Reading the interface between a minibinder and CymR

The binder covered a patch of CymR that joined its amino-terminal end, a helix and loop further along the chain, and a stretch beyond the middle of the sequence. CymR is a bacterial helix-turn-helix transcriptional regulator, and the 74-residue minibinder faced it mainly with its second and third helices.

Target sequence: MKLSTKSRYGLRLMLQLAINYSKGTLSLGDISKKEDISEKYLSQLVIPLKARGFIRSIRGSAGGYILGKVPSEITVKDIVEVFEGDLMPLECINNSSSCNRTNFCATRKIWTLLGNKISEVLNSLTLKDLVEMDGKSKEDFLDYMI

Starting binder: GEEEREEVQELADKMREMFERPIESLTYEEFDELLEEVNELLKKYPDNEELTAILSRIMKEHDEWQRVLRALNQ

The two are predicted to dock like this:
């Protein structure tokens, strides 16, 4: 499974908002400096995240962005799926017609299990969990998962 | 400046050559490279309007590419 730059940058954007949860708003300029991602790029990522209710914009001179939900209610899977869609990692799993023996294909069982495990891991991790991991080894974890 | 214009033109040309190919022939790696390159140039030239337009174009084509791939897998 390959995750796009959009997904990787989207997770970093959401992590910054989660770290700052309850501390006020963050501007895209603030996030840009912290994550080394251009403001213009971030403004494109905000669009689908805001549409799904994961972030909210606050108007005014002290405005910016905040999470639209509590960090413990937003899973890593939720964010990744905004940018990637269905997380089924293999063609044979998502499209049974691409494998002549989809009903009885021993290797298909391996990829189905792997896809299920990947989904379980991503769904078991929230932004709250990532904030806690950021204090230890968040970069290593994200490199492993993304 | 002259360096800015050359760098932006080079990226624009790379994008156009890529998107002249059939959409189903495009790869994850090609999109990932364009997305990374436009971000790097936007960090260097944040007020460049052509780079902003290039970013928007790449984002739209990437979304369409993902839709096409999903349809082909059905």
């Amino acid at each position: 499974m390959k995750l796009s730059t959009k997904s990787r940058y989207g997770l970093r954007l959401m992590l910054q908002l989660a770290i700052n949860y309850s501390k006020g708003t963050l501007s895209l300029g603030d996030i840009s400096k912290k994550e080394d991602i251009s403001e213009k790029y971030l403004s494109q990522l905000v669009i689908p995240l805001k549409a799904r209710g994961f972030i909210r914009s606050i108007r005014g001179s002290a405005g910016g962005y905040i999470l639209g939900k509590v960090p413990s209610e937003i899973t890593v899977k939720d964010i990744v799926e905004v940018f990637e869609g269905d997380l089924m990692p293999l063609e044979c799993i998502n499209n049974s017609s691409s494998c002549n023996r989809t009903n009885f294909c021993a290797t298909r069982k391996i990829w189905t299990l792997l896809g299920n495990k990947i989904s379980e891991v991503l769904n078991s991790l929230t932004l709250k969990d990532l904030v806690e991991m950021d204090g230890k080894s968040k970069e290593d974890f994200l490199d492993y998962m993304i | 400046g002259e360096e800015e214009r050359e760098e932006v033109q080079e990226l624009a040309d790379k994008m156009r050559e890529m998107f002249e190919r059939p959409i189903e022939s495009l790869t994850y790696e090609e999109f990932d490279e364009l997305l990374e390159e436009v971000n790097e140039l936007l960090k260097k030239y944040p007020d460049n309007e052509e780079l902003t337009a290039i970013l928007s174009r790449i984002m739209k084509e990437h979304d369409e590419w993902q839709r096409v791939l999903r349809a082909l897998n059905q």

Structures and binding verdicts alike were computed, and none was tested by experiment. Each trial made one or more swaps in the binder and was compared with the parent sequence, the best design up to that point.

Trial 1. Glu36→Ala removed a side chain that hydrogen-bonded to target Thr5 and Tyr9 and formed a salt bridge with Arg8. The predicted effect on binding was unfavorable. Alanine made no lasting contact, probably because a methyl group has neither the reach nor the charge to engage these polar partners.

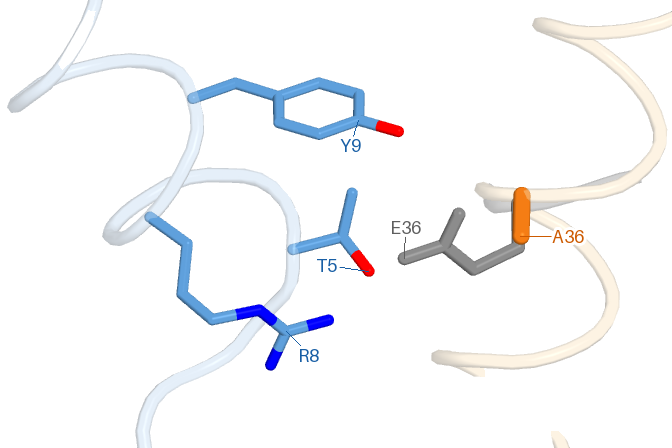
Glu36→Ala is shown beside target Thr5, Arg8 and Tyr9, with the old side chain gray, the new one orange and target residues blue. Only one of the repeated predictions is pictured each time, with dashes for its possible hydrogen bonds; the text goes by what most predictions agree on, which may be fewer bonds.

Trial 2. Asp32→Glu/Leu35→Glu/Gln66→Glu/Asn73→Gln altered both helices. Asp32 had bonded to target Thr5 and Arg8, Leu35 had rested on Thr5 and Tyr41, Gln66 had hydrogen-bonded to the Phe83 backbone, and Asn73 had touched Asn95. In the model, the variant appeared far worse at binding, with no reliable placement on the target. Burying a charge at position 35 may have been costly, but no swap could be singled out.

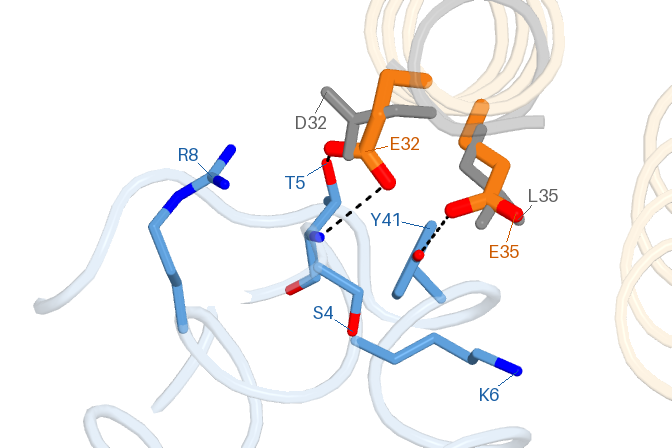
Asp32→Glu and Leu35→Glu are shown with target Ser4, Thr5, Lys6, Arg8 and Tyr41.

Trial 3. Gln66→Arg changed only the residue that hydrogen-bonded to the backbone of target Phe83. It sharply reduced predicted binding, and the binder could not be docked with confidence. Arginine is longer and positively charged, so it may have crowded the site or repelled nearby target Lys6.

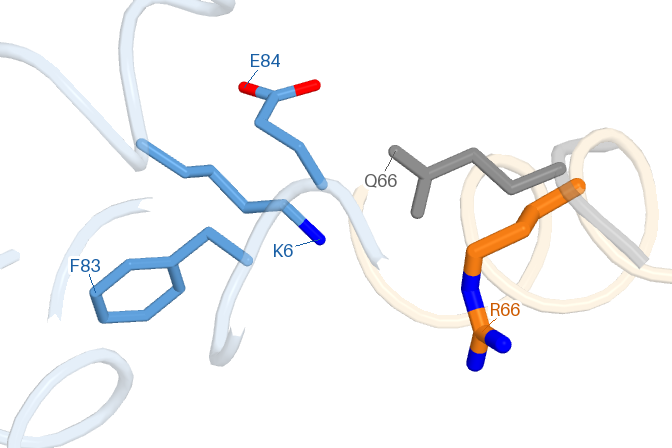
Gln66→Arg, laid onto the parent's pose, is shown with target Lys6, Phe83 and Glu84.

Trial 4. Asp32→Asn/Leu35→Phe/Pro46→Asn/His62→Tyr revisited the positions facing target Thr5, Arg8 and Tyr41. It also replaced loop residue Pro46, whose backbone hydrogen-bonded to target Lys40, and His62, which bonded to and lay against Lys6. The computed verdict was strongly destabilizing for binding, and no trustworthy complex emerged. Lost charge, added bulk or a looser loop could each have contributed.

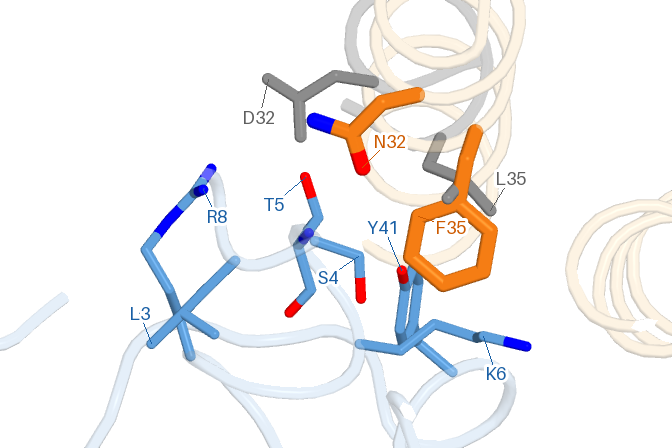
Asp32→Asn and Leu35→Phe, laid onto the parent's pose, are shown with target Leu3, Ser4, Thr5, Lys6, Arg8 and Tyr41.

Trial 5. Asp32→Glu/Leu35→Tyr/Ser56→His/Asn73→Asp enlarged the same pair near target Thr5, along with a serine that grazed Gln44, and charged the residue touching Asn95. Predicted affinity fell far below that of the parent sequence, leaving the binding mode uncertain. Every variant so far that changed both Asp32 and Leu35 had fared badly, although other swaps always accompanied them.

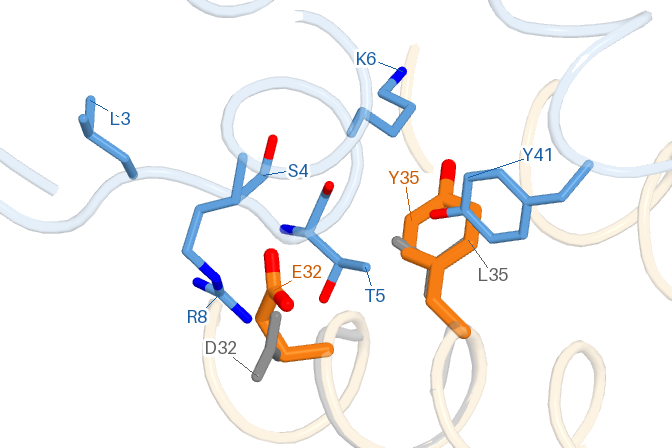
Asp32→Glu and Leu35→Tyr, laid onto the parent's pose, are shown with target Leu3, Ser4, Thr5, Lys6, Arg8 and Tyr41.

Trial 6. Asn39→Asp changed a second-helix residue that lay against target Tyr9 and Tyr41 and hydrogen-bonded to the side chain and backbone of Ser38. The prediction for binding was favorable, and this variant became the parent sequence. Aspartate kept those contacts and also touched Ile37. Its carboxylate, similar in shape to the amide, probably accepted the Ser38 hydrogen bonds more strongly.

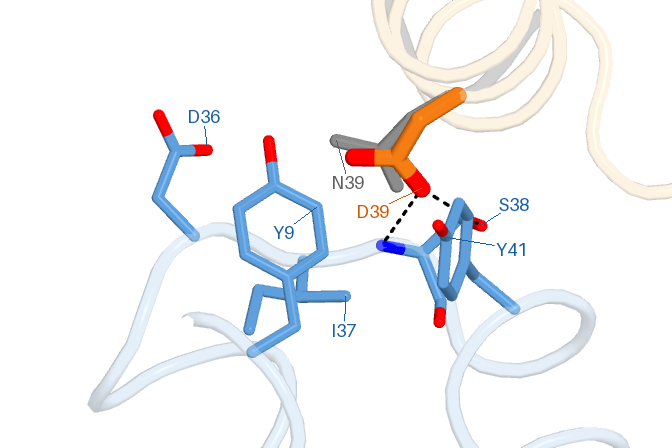
Asn39→Asp is shown with target Tyr9, Asp36, Ile37, Ser38 and Tyr41.

Trial 7. Glu29→Asp/Leu69→Tyr/Leu72→Ser/Asn73→Lys shortened the salt-bridge partner of target Lys2, replaced two leucines that had no steady contact, and changed an asparagine now just brushing target Glu91 and Cys92. The modelled binder appeared worse at binding. Asp29 kept the bridge, while the other new residues stayed clear of the target. Binder Glu36 gained a hydrogen bond to Thr5, but Leu35, Asp39 and Gln66 lost contacts with target Thr5, Ile37 and Glu84, respectively, suggesting an indirect disturbance.

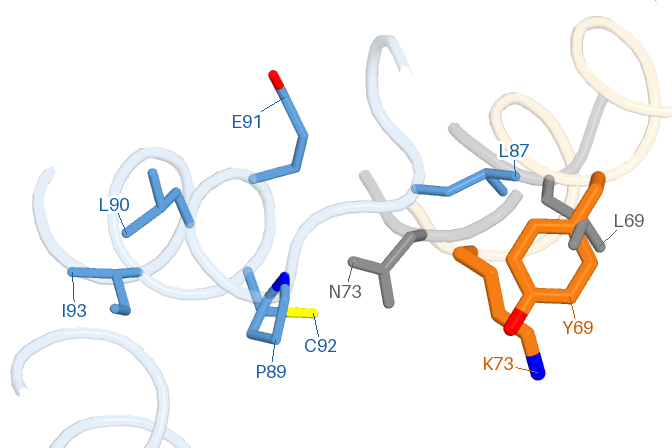
Asn73→Lys and Leu69→Tyr are shown near target Leu87, Pro89, Leu90, Glu91, Cys92 and Ile93.

Trial 8. Tyr28→Gln removed a ring that covered target Lys2, Leu3 and Ser4 and hydrogen-bonded to Arg8 and the Leu3 backbone. The swap boosted predicted binding and was carried forward. Glutamine touched only Ser4, and the binder lost its Glu29 bridge to Lys2, its Asp32 bridge to Arg8 and its Leu35 contact with Thr5. However, Asp32 settled against target Ser4 and Thr5, and Glu36 gained a hydrogen bond to Thr5. The smaller residue may have let the helix seat better.

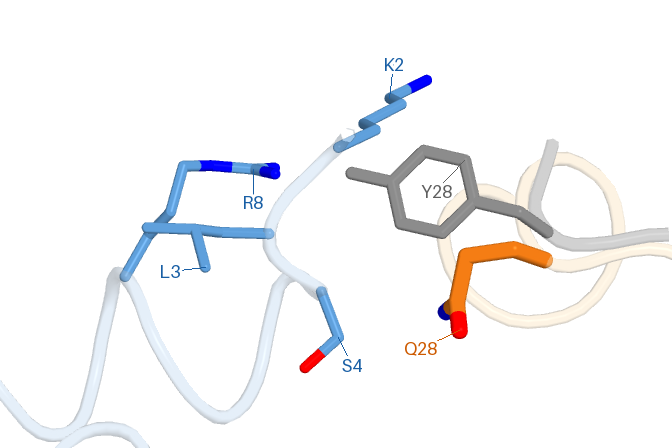
Tyr28→Gln is shown with target Lys2, Leu3, Ser4 and Arg8.

Trial 9. Leu35→His put a polar ring where leucine leaned on target Tyr41. It was predicted to destabilize binding severely. The binder shifted, histidine found no steady partner, and binder Asp32 and Glu36 lost contacts with target Thr5. In these surroundings, histidine apparently could not replace leucine's nonpolar packing.

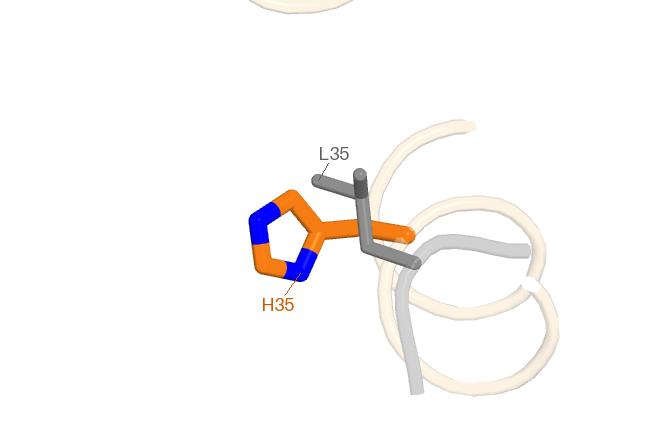
Leu35→His is shown with the old binder laid onto the new pose and no target residue near enough to draw.

Trial 10. Gln66→Pro again replaced the hydrogen-bond partner of the target Phe83 backbone. Expected affinity declined from that of the parent sequence. Proline made no stable contact, though binder Leu35 now touched target Lys6. Proline cannot supply the lost bond and may also have bent the third helix.

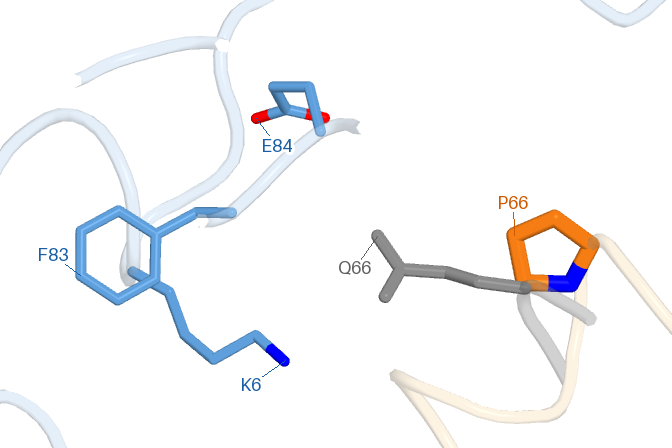
Gln66→Pro is shown with target Lys6, Phe83 and Glu84.

Trial 11. Glu64→Lys reversed a third-helix charge that had no regular partner on the target. The predicted effect on binding was neutral, and the parent sequence stayed. Lysine also remained out of contact, which probably explained the tolerance. A new salt bridge between binder Asp32 and target Lys2 brought no evident benefit.

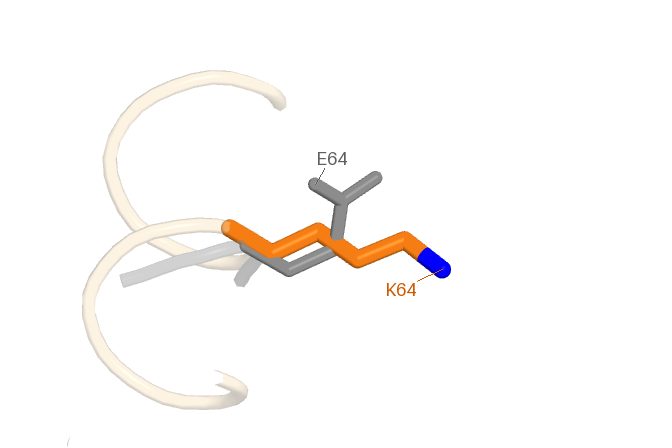
Glu64→Lys is shown with no target residue near enough to draw.

Trial 12. Leu35→Phe enlarged the side chain resting on target Tyr41. The model left the binder about as good at binding as before, so the swap was not kept. Phenylalanine reached target Thr5 and Lys6 as well as Tyr41, and binder Asp39 gained contact with Tyr9, but Glu36 no longer packed against Thr5. The site evidently had room for a ring, with gains and losses perhaps cancelling.

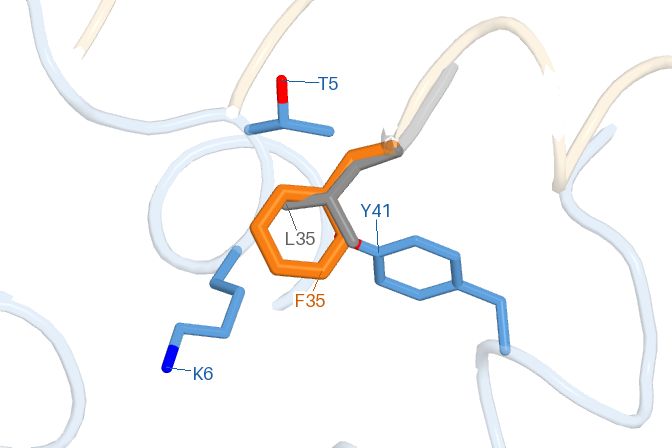
Leu35→Phe is shown with target Thr5, Lys6 and Tyr41.

Trial 13. Gln66→Glu exchanged the amide bonded to the target Phe83 backbone for a carboxylate. This reduced predicted binding. The hydrogen bond disappeared, and the new negative charge sat close to target Glu84. Together with the arginine and proline results, this suggested that the site wanted an uncharged hydrogen-bond donor.

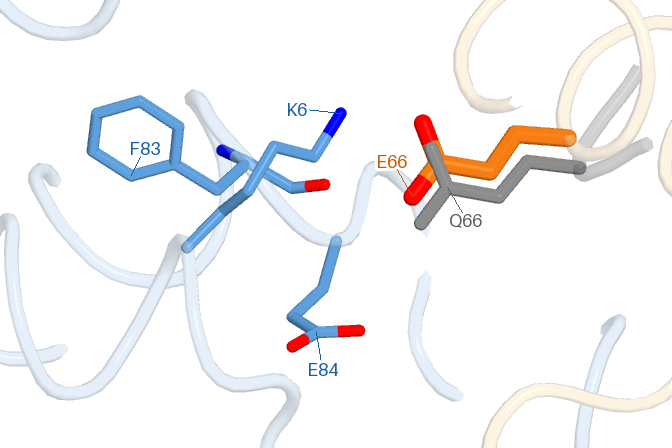
Gln66→Glu is shown with target Lys6, Phe83 and Glu84.

Trial 14. Leu42→Glu/Lys43→Arg/Pro46→Asp/Leu55→Gln reworked the region around target Lys40, which Leu42, Pro46 and Leu55 all contacted. Leu55 also lay on target Tyr41 and Gln44, while Lys43 bridged to Asp36, bonded to its backbone and touched Ser38. The computed verdict was heavily destabilizing for binding, with no dependable docking. Making both leucines polar plausibly spoiled the packing, although the swaps were not tested separately.

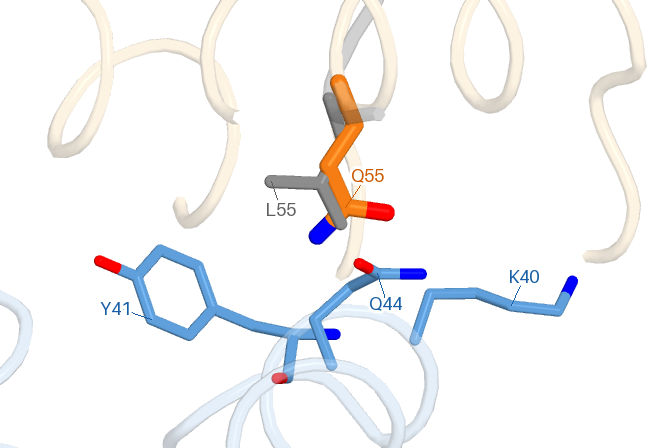
Leu55→Gln, laid onto the parent's pose, is shown with target Lys40, Tyr41 and Gln44.

Trial 15. Arg70→Gln shortened a third-helix residue that hydrogen-bonded to the backbone of target Glu84. Predicted affinity hardly departed from that of the parent sequence, which was retained. Glutamine only skimmed target Glu84 and Asp86, so this bond near the interface edge was probably worth little.

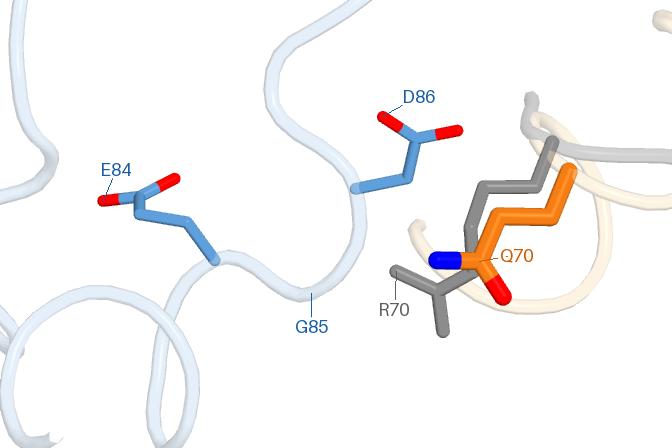
Arg70→Gln is shown with target Glu84, Gly85 and Asp86.

Trial 16. Gln28→His/Glu29→Asp/Lys43→Glu/Asp63→Phe changed residues that touched target Ser4, grazed Lys2, bridged to Asp36 and bridged to Lys6, respectively. The prediction for binding was very unfavorable, and no convincing arrangement was found. Glu43 would have faced a like charge on target Asp36, and Phe63 could not form a salt bridge, but their separate costs remained unknown.

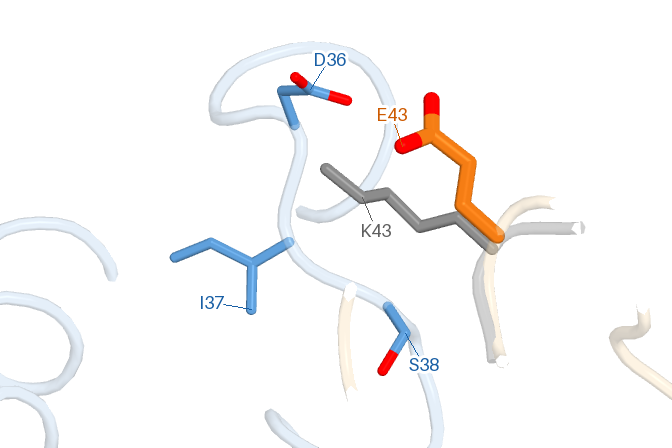
Lys43→Glu, laid onto the parent's pose, is shown with target Asp36, Ile37 and Ser38.

Trial 17. Gln28→Glu/Leu35→His/Met59→Phe/Leu69→Ile replaced the residues on target Ser4 and Tyr41, a methionine lying across Lys6, Tyr41 and Gln44, and a leucine out of contact. The modelled binder appeared better at binding, and all the swaps entered the parent sequence. Phe59 kept methionine's partners and added target Leu45, while His35 packed against Thr5, Lys6 and Tyr41 and hydrogen-bonded to Tyr41. Binder Gln66 took over from His62 in hydrogen-bonding to Lys6. Ile69 stayed clear, and Glu28 lay near the like charge of target Glu84. Since histidine alone had fared badly, Phe59 may have held the binder where His35 could fit, but no swap could be credited individually.

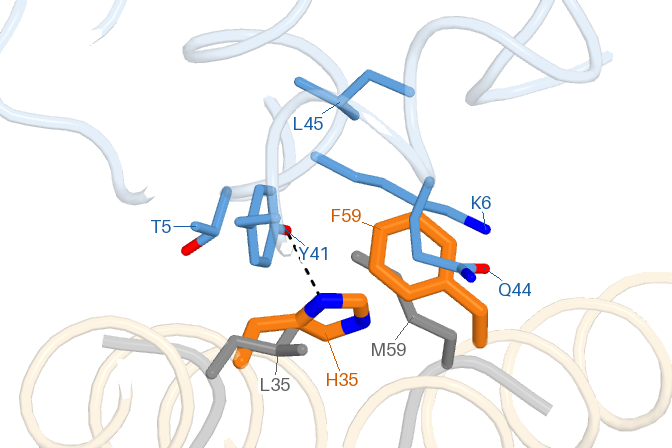
Met59→Phe and Leu35→His are shown with target Thr5, Lys6, Tyr41, Gln44 and Leu45.

Trial 18. Phe59→Tyr added a hydroxyl to the ring nestled among target Lys6, Tyr41, Gln44 and Leu45. It greatly reduced predicted binding. The binder moved, leaving tyrosine in only glancing contact with target Pro48. A site that accepted methionine and phenylalanine probably lacked the room or the polar partner for a hydroxyl.

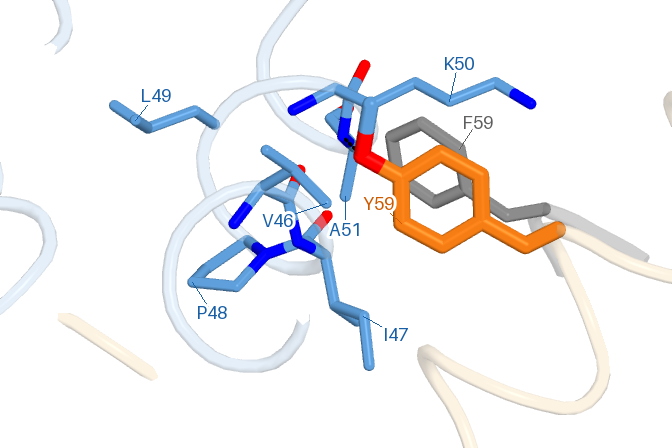
Phe59→Tyr, with the old binder laid onto the new pose, is shown near target Val46, Ile47, Pro48, Leu49, Lys50 and Ala51.

The best design came from trial 17 and differed from the start by Tyr28→Glu/Leu35→His/Asn39→Asp/Met59→Phe/Leu69→Ile. It was predicted to bind far better than the starting binder, with a confidently modelled interface.

Final binder: GEEEREEVQELADKMREMFERPIESLTEEEFDELHEEVDELLKKYPDNEELTAILSRIFKEHDEWQRVIRALNQ

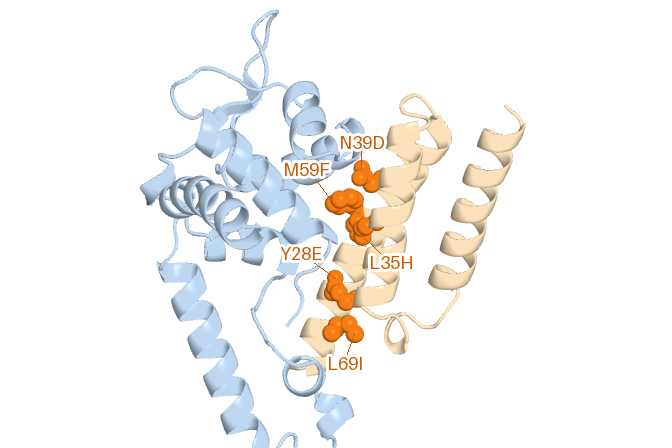
The final complex is shown with the target pale blue, the binder pale orange and the side chains that differ from the start as orange spheres.

The predictions favored a packed center around target Lys6, Lys40, Tyr41 and Gln44, covered by binder Leu42, Leu55 and a nonpolar residue at 59, phenylalanine in the best design. Position 35 accepted leucine or phenylalanine, and histidine only alongside other swaps. Around this center, they favored Glu36 facing target Thr5 and Arg8, Asp39 at Ser38, and uncharged Gln66 at the Phe83 backbone. Binder Asp32 at Thr5 and the salt bridges from Lys43 to Asp36 and from Asp63 to Lys6 also persisted, though none was tested alone. Position 28 did better with glutamine than tyrosine, and positions 64 and 70 tolerated the swaps tried. The predictions argued against alanine at 36, tyrosine at 59, charge or proline at 66, and, less specifically, replacing several established contacts at once.